The target is coenzyme F420H(2) oxidase (FprA) from Methanobrevibacter arboriphilus.

Target sequence: VTIVYDTMHYSTQKMAHEIAEGIMAEGYDVEMFFLHEDERSEIVKSILDSKAIAIGAPTINDEPYPSIGDLMYYLKGLRFERTGIKRKAVTFGSMGGKGGTPASLGKDLGEYGFDVVDTCEVYYVPDEEENKACFKLGQKLVEEAKKI

Starting antibody Fv, numbered sequentially along each chain: VH: QVQLVQSGAEVKKPGASVKVSCKASGYTFTHYYIHWVRQAPGQGLEWMGRINPTSGSTSYAPRLQDRVTMTRDTSTSTVYMELSSLRSEDTAVYYCARIYYWGSGFDYWGQGTTVTVSS VL: DVVMTQSPLSLPVTLGQPASISCKSSQSLVYTIGKTYLNWFQQRPGQSPRRLIWEVSNLDSGVPDRFSGSGSGTDFTLKISRVEAEDVGVYYCMQGTHRPYTFGQGTRLEIK

In silico complex, binder last:
């Protein structure tokens, strides 16, 4: 399972960590990538080798941060809809205002050939219930990926 | 009680290699990148590079990228830094450090490993 | 590489008096969305560095409130309102906006 996230504050990183904990609790390995630190080629390779992905970014005045948009554009060009495998996906993010990035990313991933099974969005910093929801999101992602 | 515990001091001759270990405890090893920073005697700090503990992918300072290799072992929560073709200028204390959030500096540091390169 | 220049390099201070350390960068440290990744570290004699301040002005946990940070763009300042004996050591600024990460040359604070 591959988790890729972009964050401009700590909240999206916390969500990625909780999703990873949920995946690992089911006995599966996770590769986590931060878009500002890791190379896109390494991230894409991990996605291609995975049956399940989680993609996260914050929602702010700006639409998806250039790095997440660049990744999404690259994924579009790979034509996952032609692979014959419908990989499972979730999207997640934190917001300080308008919101909607997880849903937008999910729509795009669906168009690219992923089966988007759920999304999770929180306001500012995830509270205890939201952390548990992210943990369960990770578990759900694995449960859905097993059906492949 | 996050801890980063490093291996012991090393004395090496020029041209040799050194491999320093950094064992993490007190937190989920896979959640935080590990960086390496060195400090020559009487001098400041120099960032060497970092490793993503989940994938093993690395990024190195351009001045060192031809000589430095970082690896990790997730089963022991340990990161390794190897510096090859050692020179006297590589004499320094080598620190591993954890970054809590990208860009925000290092919230926990190892105790340091002294590497001395002498002929 | 972004050059970080500290002044002064040596700072003798009388106990109880204020201290101020300047850090200037060769490039703006403002990242996209306006975040500025300028950090301050303290290294006491014989010890590993310890983070004091992150993102210009945020005090790390356990750091006394006599420490403060300020600045923007390329010019930053660390202040200690009343120097105590335990503050002896070398202080470094560090930028995390650009790769490679780079540090200032250090400011040695001493009690005179």
């Amino acid at each position: 399972v591959t988790i890729v996230y972009d964050t401009m504050h700590y909240s999206t990183q916390k969500m990625a960590h909780e999703i990873a904990e949920g995946i690992m609790a089911e006995g599966y390995d996770v590769e986590m990538f931060f878009l500002h630190e890791d190379e896109r080629s390494e991230i894409v390779k991990s996605i291609l080798d995975s049956k399940a992905i989680a993609i996260g970014a914050p929602t702010i005045n700006d639409e998806p941060y250039p790095s997440i948009g660049d990744l999404m554009y690259y994924l579009k060009g790979l034509r996952f809809e032609r692979t014959g495998i419908k990989r499972k996906a979730v999207t997640f993010g934190s917001m300080g205002g308008k919101g909607g990035t997880p849903a937008s990313l999910g729509k795009d991933l669906g168009e690219y050939g992923f089966d988007v099974v759920d999304t999770c969005e929180v306001y500012y910093v995830p509270d205890e219930e939201e952390n548990k929801a992210c943990f369960k999101l990770g578990q759900k992602l694995v449960e859905e990926a097993k059906k492949i | 009680q996050v801890q980063l515990v490093q291996s012991g001091a090393e004395v090496k001759k020029p041209g040799a290699s050194v491999k320093v270990s950094c064992k993490a405890s007190g937190y989920t090893f896979t959640h935080y990148y590990i960086h390496w920073v060195r400090q020559a005697p009487g001098q400041g700090l120099e960032w060497m590079g970092r490793i993503n503990p989940t994938s093993g992918s690395t990024s190195y300072a351009p001045r060192l990228q031809d000589r430095v290799t970082m690896t990790r072992d997730t089963s022991t929560s340990t990161v390794y830094m190897e510096l090859s073709s050692l020179r006297s200028e590589d004499t320094a204390v080598y620190y591993c450090a954890r970054i809590y959030y990208w860009g925000s500096g290092f919230d926990y540091w190892g105790q340091g490993t002294t590497v001395t390169v002498s002929s | 590489d972004v050059v970080m220049t500290q002044s002064p390099l040596s700072l003798p201070v009388t106990l109880g008096q204020p201290a101020s350390i300047s850090c200037k960068s060769s490039q703006s440290l403002v990242y996209t969305i306006g975040k500025t990744y300028l950090n301050w570290f303290q290294q006491r004699p014989g010890q590993s560095p310890r983070r004091l301040i992150w993102e210009v002005s945020n005090l790390d946990s356990g750091v006394p409130d006599r420490f403060s940070g300020s600045g923007s763009g390329t010019d930053f300042t660390l202040k200690i309102s009343r120097v105590e004996a335990e503050d002896v050591g070398v202080y470094y600024c560090m930028q995390g906006t650009h790769r490679p990460y780079t540090f200032g040359q250090g400011t040695r604070l001493e009690i005179k």

All structures here are computer models, and every effect on binding is predicted from them rather than measured.

Our first variant combines heavy R50Y with light I33T. Heavy R50, in CDR-H2, forms salt bridges with target E37 and D38 and a hydrogen bond to the E37 backbone. Light I33, in CDR-L1, rests against target M8 and Y65. Together the mutations are predicted to impair binding severely, and the antibody can no longer be placed reliably. Taking a positive charge away from neighboring carboxylates is a plausible cause, though we cannot separate it from the loss of hydrophobic bulk in the light chain. The start remains the running best.

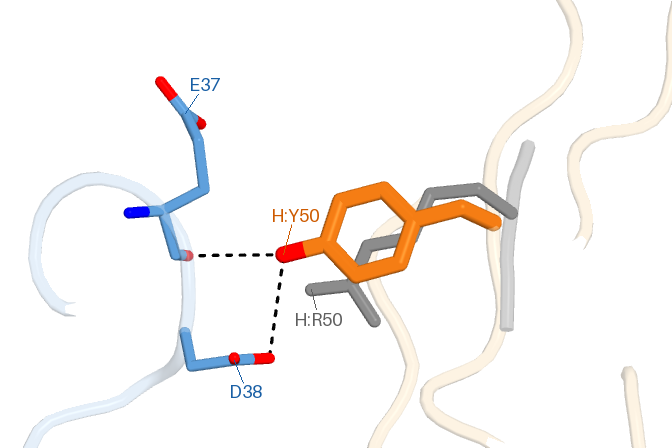
Heavy R50Y beside target E37 and D38, with the old side chain in gray, the new one in orange and target residues in blue. Each close-up shows one of several predicted models, with close polar atoms joined by dashes; some don't hold up in repeat predictions, and the text doesn't count them.

Now take light W54I with light Y101H. The framework tryptophan lies against target Y10, while the CDR-L3 tyrosine only grazes target E37. This pair probably scores below the running best, so we leave it behind. Neither new residue holds a consistent contact, and heavy Y100 loses its backbone hydrogen bond to target Q13, leaning on Q13 and H17 instead. Either mutation could be behind that shift.

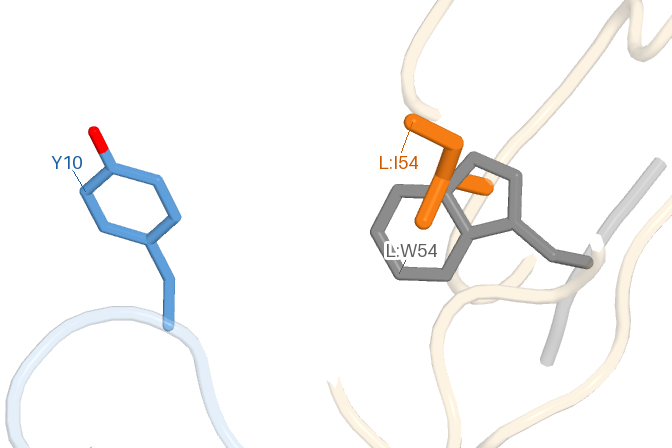
Light W54I, shown with target Y10.

Next we pair heavy S59K with light W54Y. The serine, in CDR-H2, has no lasting contact with the target, and the tryptophan, as we saw, meets target Y10. The calculation favors this variant, and both mutations enter the running best. Heavy K59 lies along target E39, forms a salt bridge with it and donates a hydrogen bond to the E37 backbone, whereas light Y54 makes no regular contact. A lysine reaching into this acidic loop is the likelier source of the gain, although the pairing leaves that open.

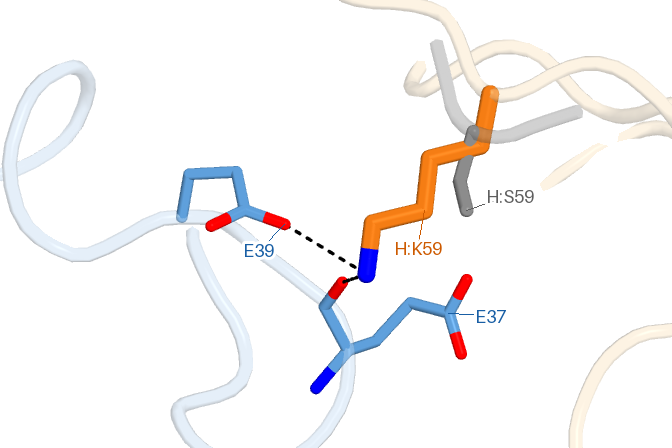
Heavy S59K, shown with target E37 and E39.

From there, consider heavy Y33L with heavy K59S. Heavy Y33, in CDR-H1, sits against target F34, E37 and D38, hydrogen bonding to D38 and the F34 backbone. The lysine holds target E37 and E39. The variant scores far below the running best, and its docking is too uncertain to read. Leucine has no hydroxyl and serine has neither lysine's reach nor its charge, so both may loosen the hold on the acidic loop.

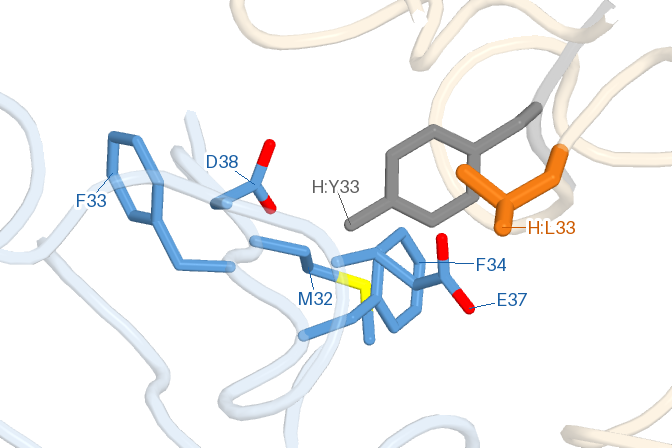
Heavy Y33L among target M32, F33, F34, E37 and D38.

Suppose heavy K59S comes with heavy S57L instead. Heavy S57, also in CDR-H2, hydrogen bonds to target E42, close to the lysine's salt bridge with E39. This combination is predicted to diminish binding sharply, and no dependable complex emerges. Both mutations remove polar partners from an acidic surface, which may explain the result, but we cannot apportion the loss. We keep the serine at 57 and the lysine at 59.

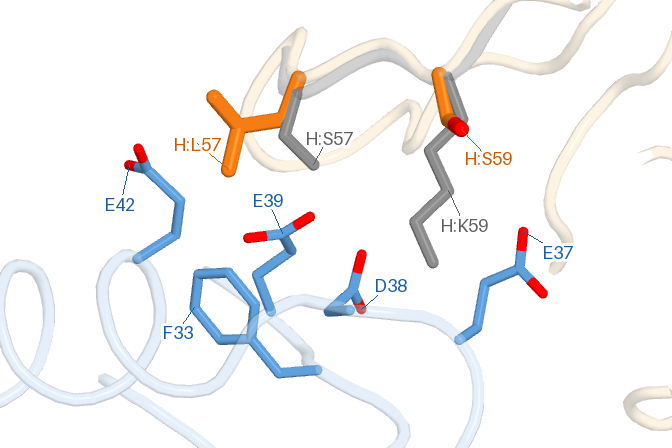
Heavy S57L and K59S, with target F33, E37, D38, E39 and E42.

Here is a single mutation, light Y54R, at the framework position where tyrosine has no persistent target contact. It is strongly disfavored by the calculation, with no trustworthy bound arrangement. The contacts do not explain this. Perhaps an aromatic ring here supports the surrounding loops, which would also fit the isoleucine variant, but that is conjecture.

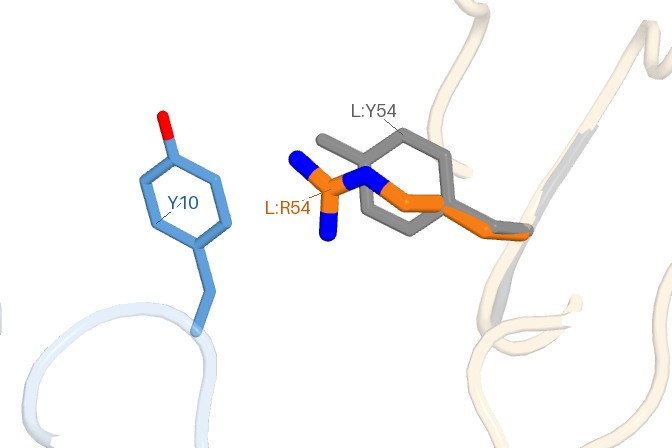
Light Y54R near target Y10, with the old binder laid onto the new pose.

Let us return to CDR-L1 for light I33W. In the running best, this isoleucine touches only target M8. The mutation is predicted to improve binding, and we carry it forward. Tryptophan keeps the M8 contact and extends to target T7, H36 and Y65. Its broad ring seems to cover a patch of methionine and aromatic side chains that isoleucine only partly reaches. Because it is the only change, we can assign the gain to it.

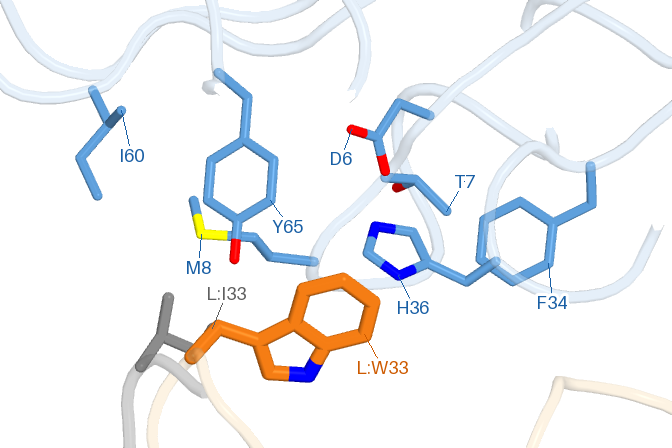
Light I33W amid target residues including T7, M8, H36 and Y65.

Over in CDR-H2, we try heavy T54N. The threonine nestles against target E31 and hydrogen bonds to the backbone of M32. Asparagine scores far below the running best and leaves the binding mode unresolved. Its amide can make hydrogen bonds, but it sits farther from the main chain than a threonine hydroxyl, and may not fit so close to the target's strand.

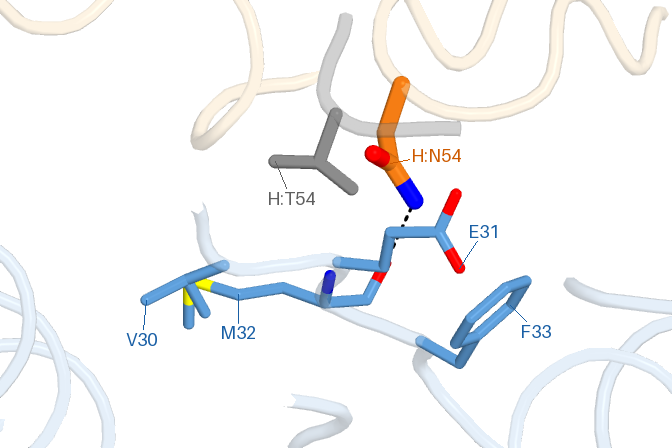
Heavy T54N alongside target V30, E31, M32 and F33.

What about heavy T54V? We start from the same threonine, with its contact to target E31 and its bond to the M32 backbone. Valine is predicted to impair binding greatly, and again there is no convincing complex to inspect. Still, the comparison is instructive: valine has nearly threonine's shape, with a methyl in place of the hydroxyl. That points to the hydroxyl as the feature that matters.

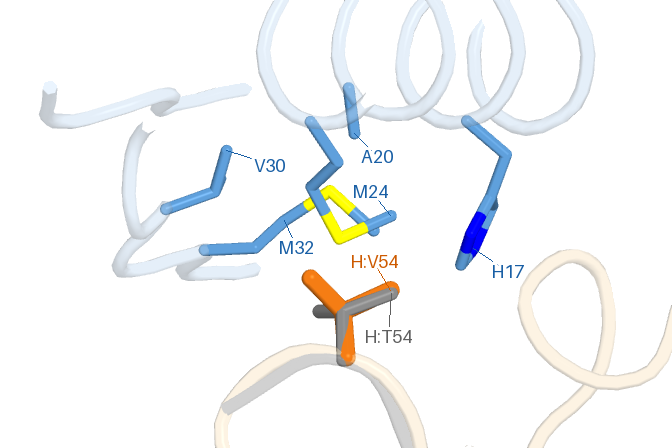
Heavy T54V with target H17, A20, M24, V30 and M32, the old binder superimposed on the new pose.

Now we change the lysine alone, with heavy K59N. Recall that it bridges to target E39 and bonds to the E37 backbone. The calculation disfavors this mutation. Asparagine finds no stable partner, and although heavy S57 picks up a hydrogen bond to target D38, heavy Y33 and Y101 lose theirs to the backbones of target F34 and H9. A shorter, neutral side chain apparently cannot do the lysine's job.

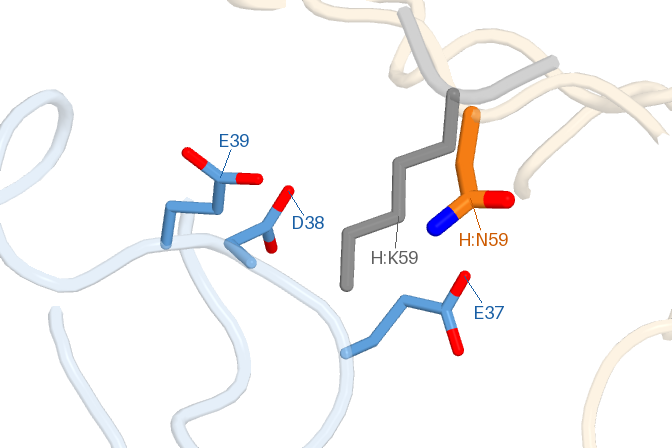
Heavy K59N beside target E37, D38 and E39.

Next comes heavy T54S, replacing the threonine that meets target E31 and the M32 backbone. Serine scores slightly above it and joins the running best. Both the E31 contact and the hydrogen bond persist. Taken with asparagine and valine, this suggests that the site prefers a hydroxyl on a short side chain. Dropping the methyl may ease the fit, though the unchanged contacts do not account for the small gain.

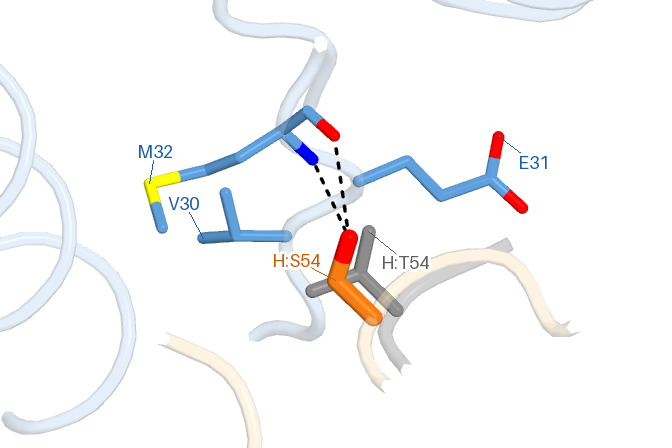
Heavy T54S alongside target V30, E31 and M32.

With heavy K59Y, we put an aromatic ring where lysine engages target E39 and the E37 backbone. This is predicted to diminish binding slightly, so lysine stays. Tyrosine has no sustained contact, but hydrogen bonds appear elsewhere: light T32 to target Y65, light E55 to target Y10, and light R99 to the target E37 backbone. These may partly offset the missing salt bridge, which could be why tyrosine costs less than asparagine.

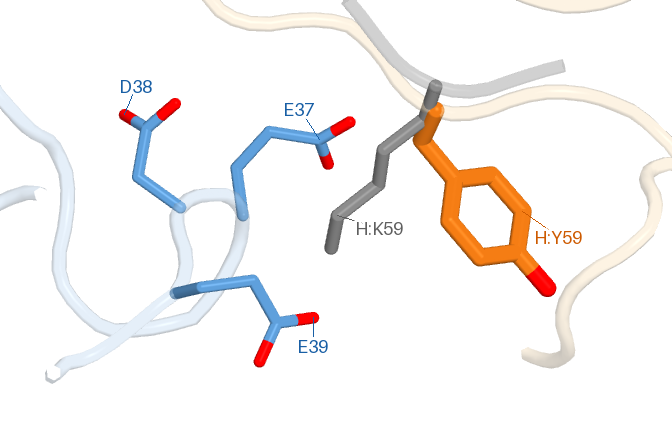
Heavy K59Y beside target E37, D38 and E39.

Turn to light Y37L, in CDR-L1, where the tyrosine just brushes target M8. The variant scores about level with the running best, and we do not adopt it. Leucine has no consistent contact. Light T32 gains a hold on target Y65 and heavy Y33 on target F34, while heavy Y101 lets go of target T7 and heavy K59 sits less snugly against target E39. These small exchanges may simply cancel.

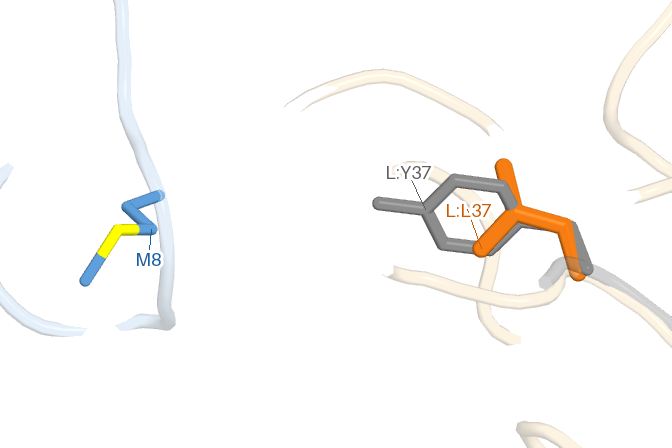
Light Y37L, shown with target M8.

Consider heavy S55R together with light W33E. The CDR-H2 serine lies against target E31 and F33, and the tryptophan covers target M8, H36 and Y65. The pair is heavily disfavored by the calculation. Yet arginine keeps the serine's contacts, reaches target S46 and forms salt bridges with target E31 and D49. Glutamate touches target I60 and Y65 but gives up M8 and H36, and heavy H31 and S57 lose their hydrogen bonds to target E21 and E42. Losing the ring may be the main cost, or the bulky arginine may displace its neighbors. Either way, new salt bridges do not guarantee a better prediction.

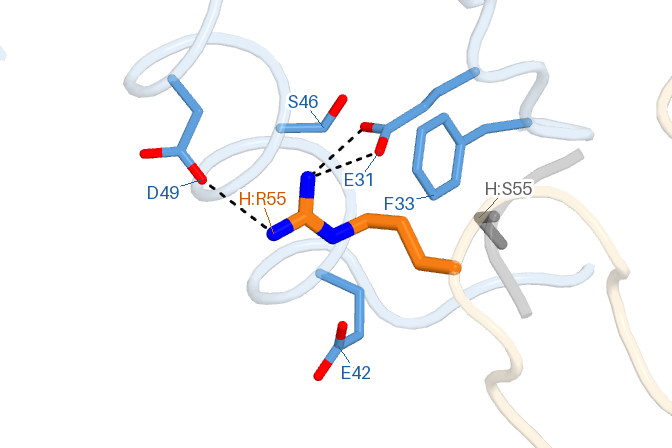
Heavy S55R among target E31, F33, E42, S46 and D49.

The best design overall therefore carries heavy T54S and S59K with light I33W and W54Y. It scores far above the start, and its modelled interface is of moderate confidence.

Its sequence is: VH: QVQLVQSGAEVKKPGASVKVSCKASGYTFTHYYIHWVRQAPGQGLEWMGRINPSSGSTKYAPRLQDRVTMTRDTSTSTVYMELSSLRSEDTAVYYCARIYYWGSGFDYWGQGTTVTVSS VL: DVVMTQSPLSLPVTLGQPASISCKSSQSLVYTWGKTYLNWFQQRPGQSPRRLIYEVSNLDSGVPDRFSGSGSGTDFTLKISRVEAEDVGVYYCMQGTHRPYTFGQGTRLEIK

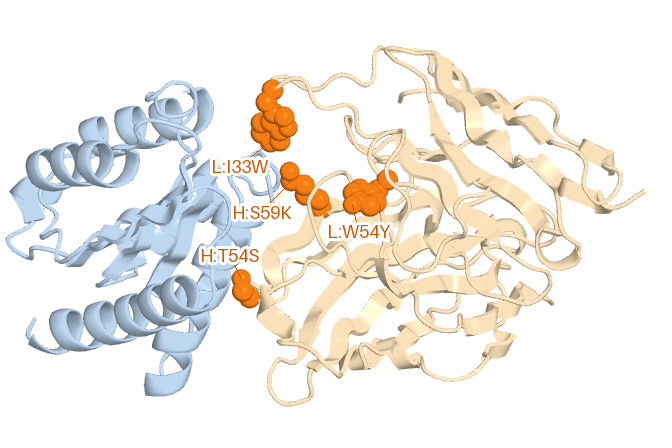
The whole final complex, with the target in pale blue, the binder in pale orange and side chains that differ from the start as orange spheres.

So what does this target want from a binder? At its acidic loop, E37 to E39, the predictions favor long, positive side chains: heavy R50, heavy K59 and light R99. Hydrogen bond donors surround them, with heavy Y33 and N52 meeting target D38 and heavy S57 meeting target E42. Against the target M32 backbone, they favor a small hydroxyl residue at heavy 54, serine slightly ahead of threonine. Over target M8, H36 and Y65, they favor a large aromatic at light 33.

Heavy H31 on the target's H17 and E21, and the CDR-H3 aromatics Y100, Y101 and W102, supply much of the remaining interface, though no variant tests them. The predictions argue against asparagine or valine at heavy 54, neutral replacements at heavy 59 and arginine at light 54, even though tyrosine there makes no regular contact. With less certainty, because those mutations come in pairs, they also discourage giving up heavy R50, Y33 or S57, placing arginine at heavy 55, or putting a small polar or acidic residue at light 33.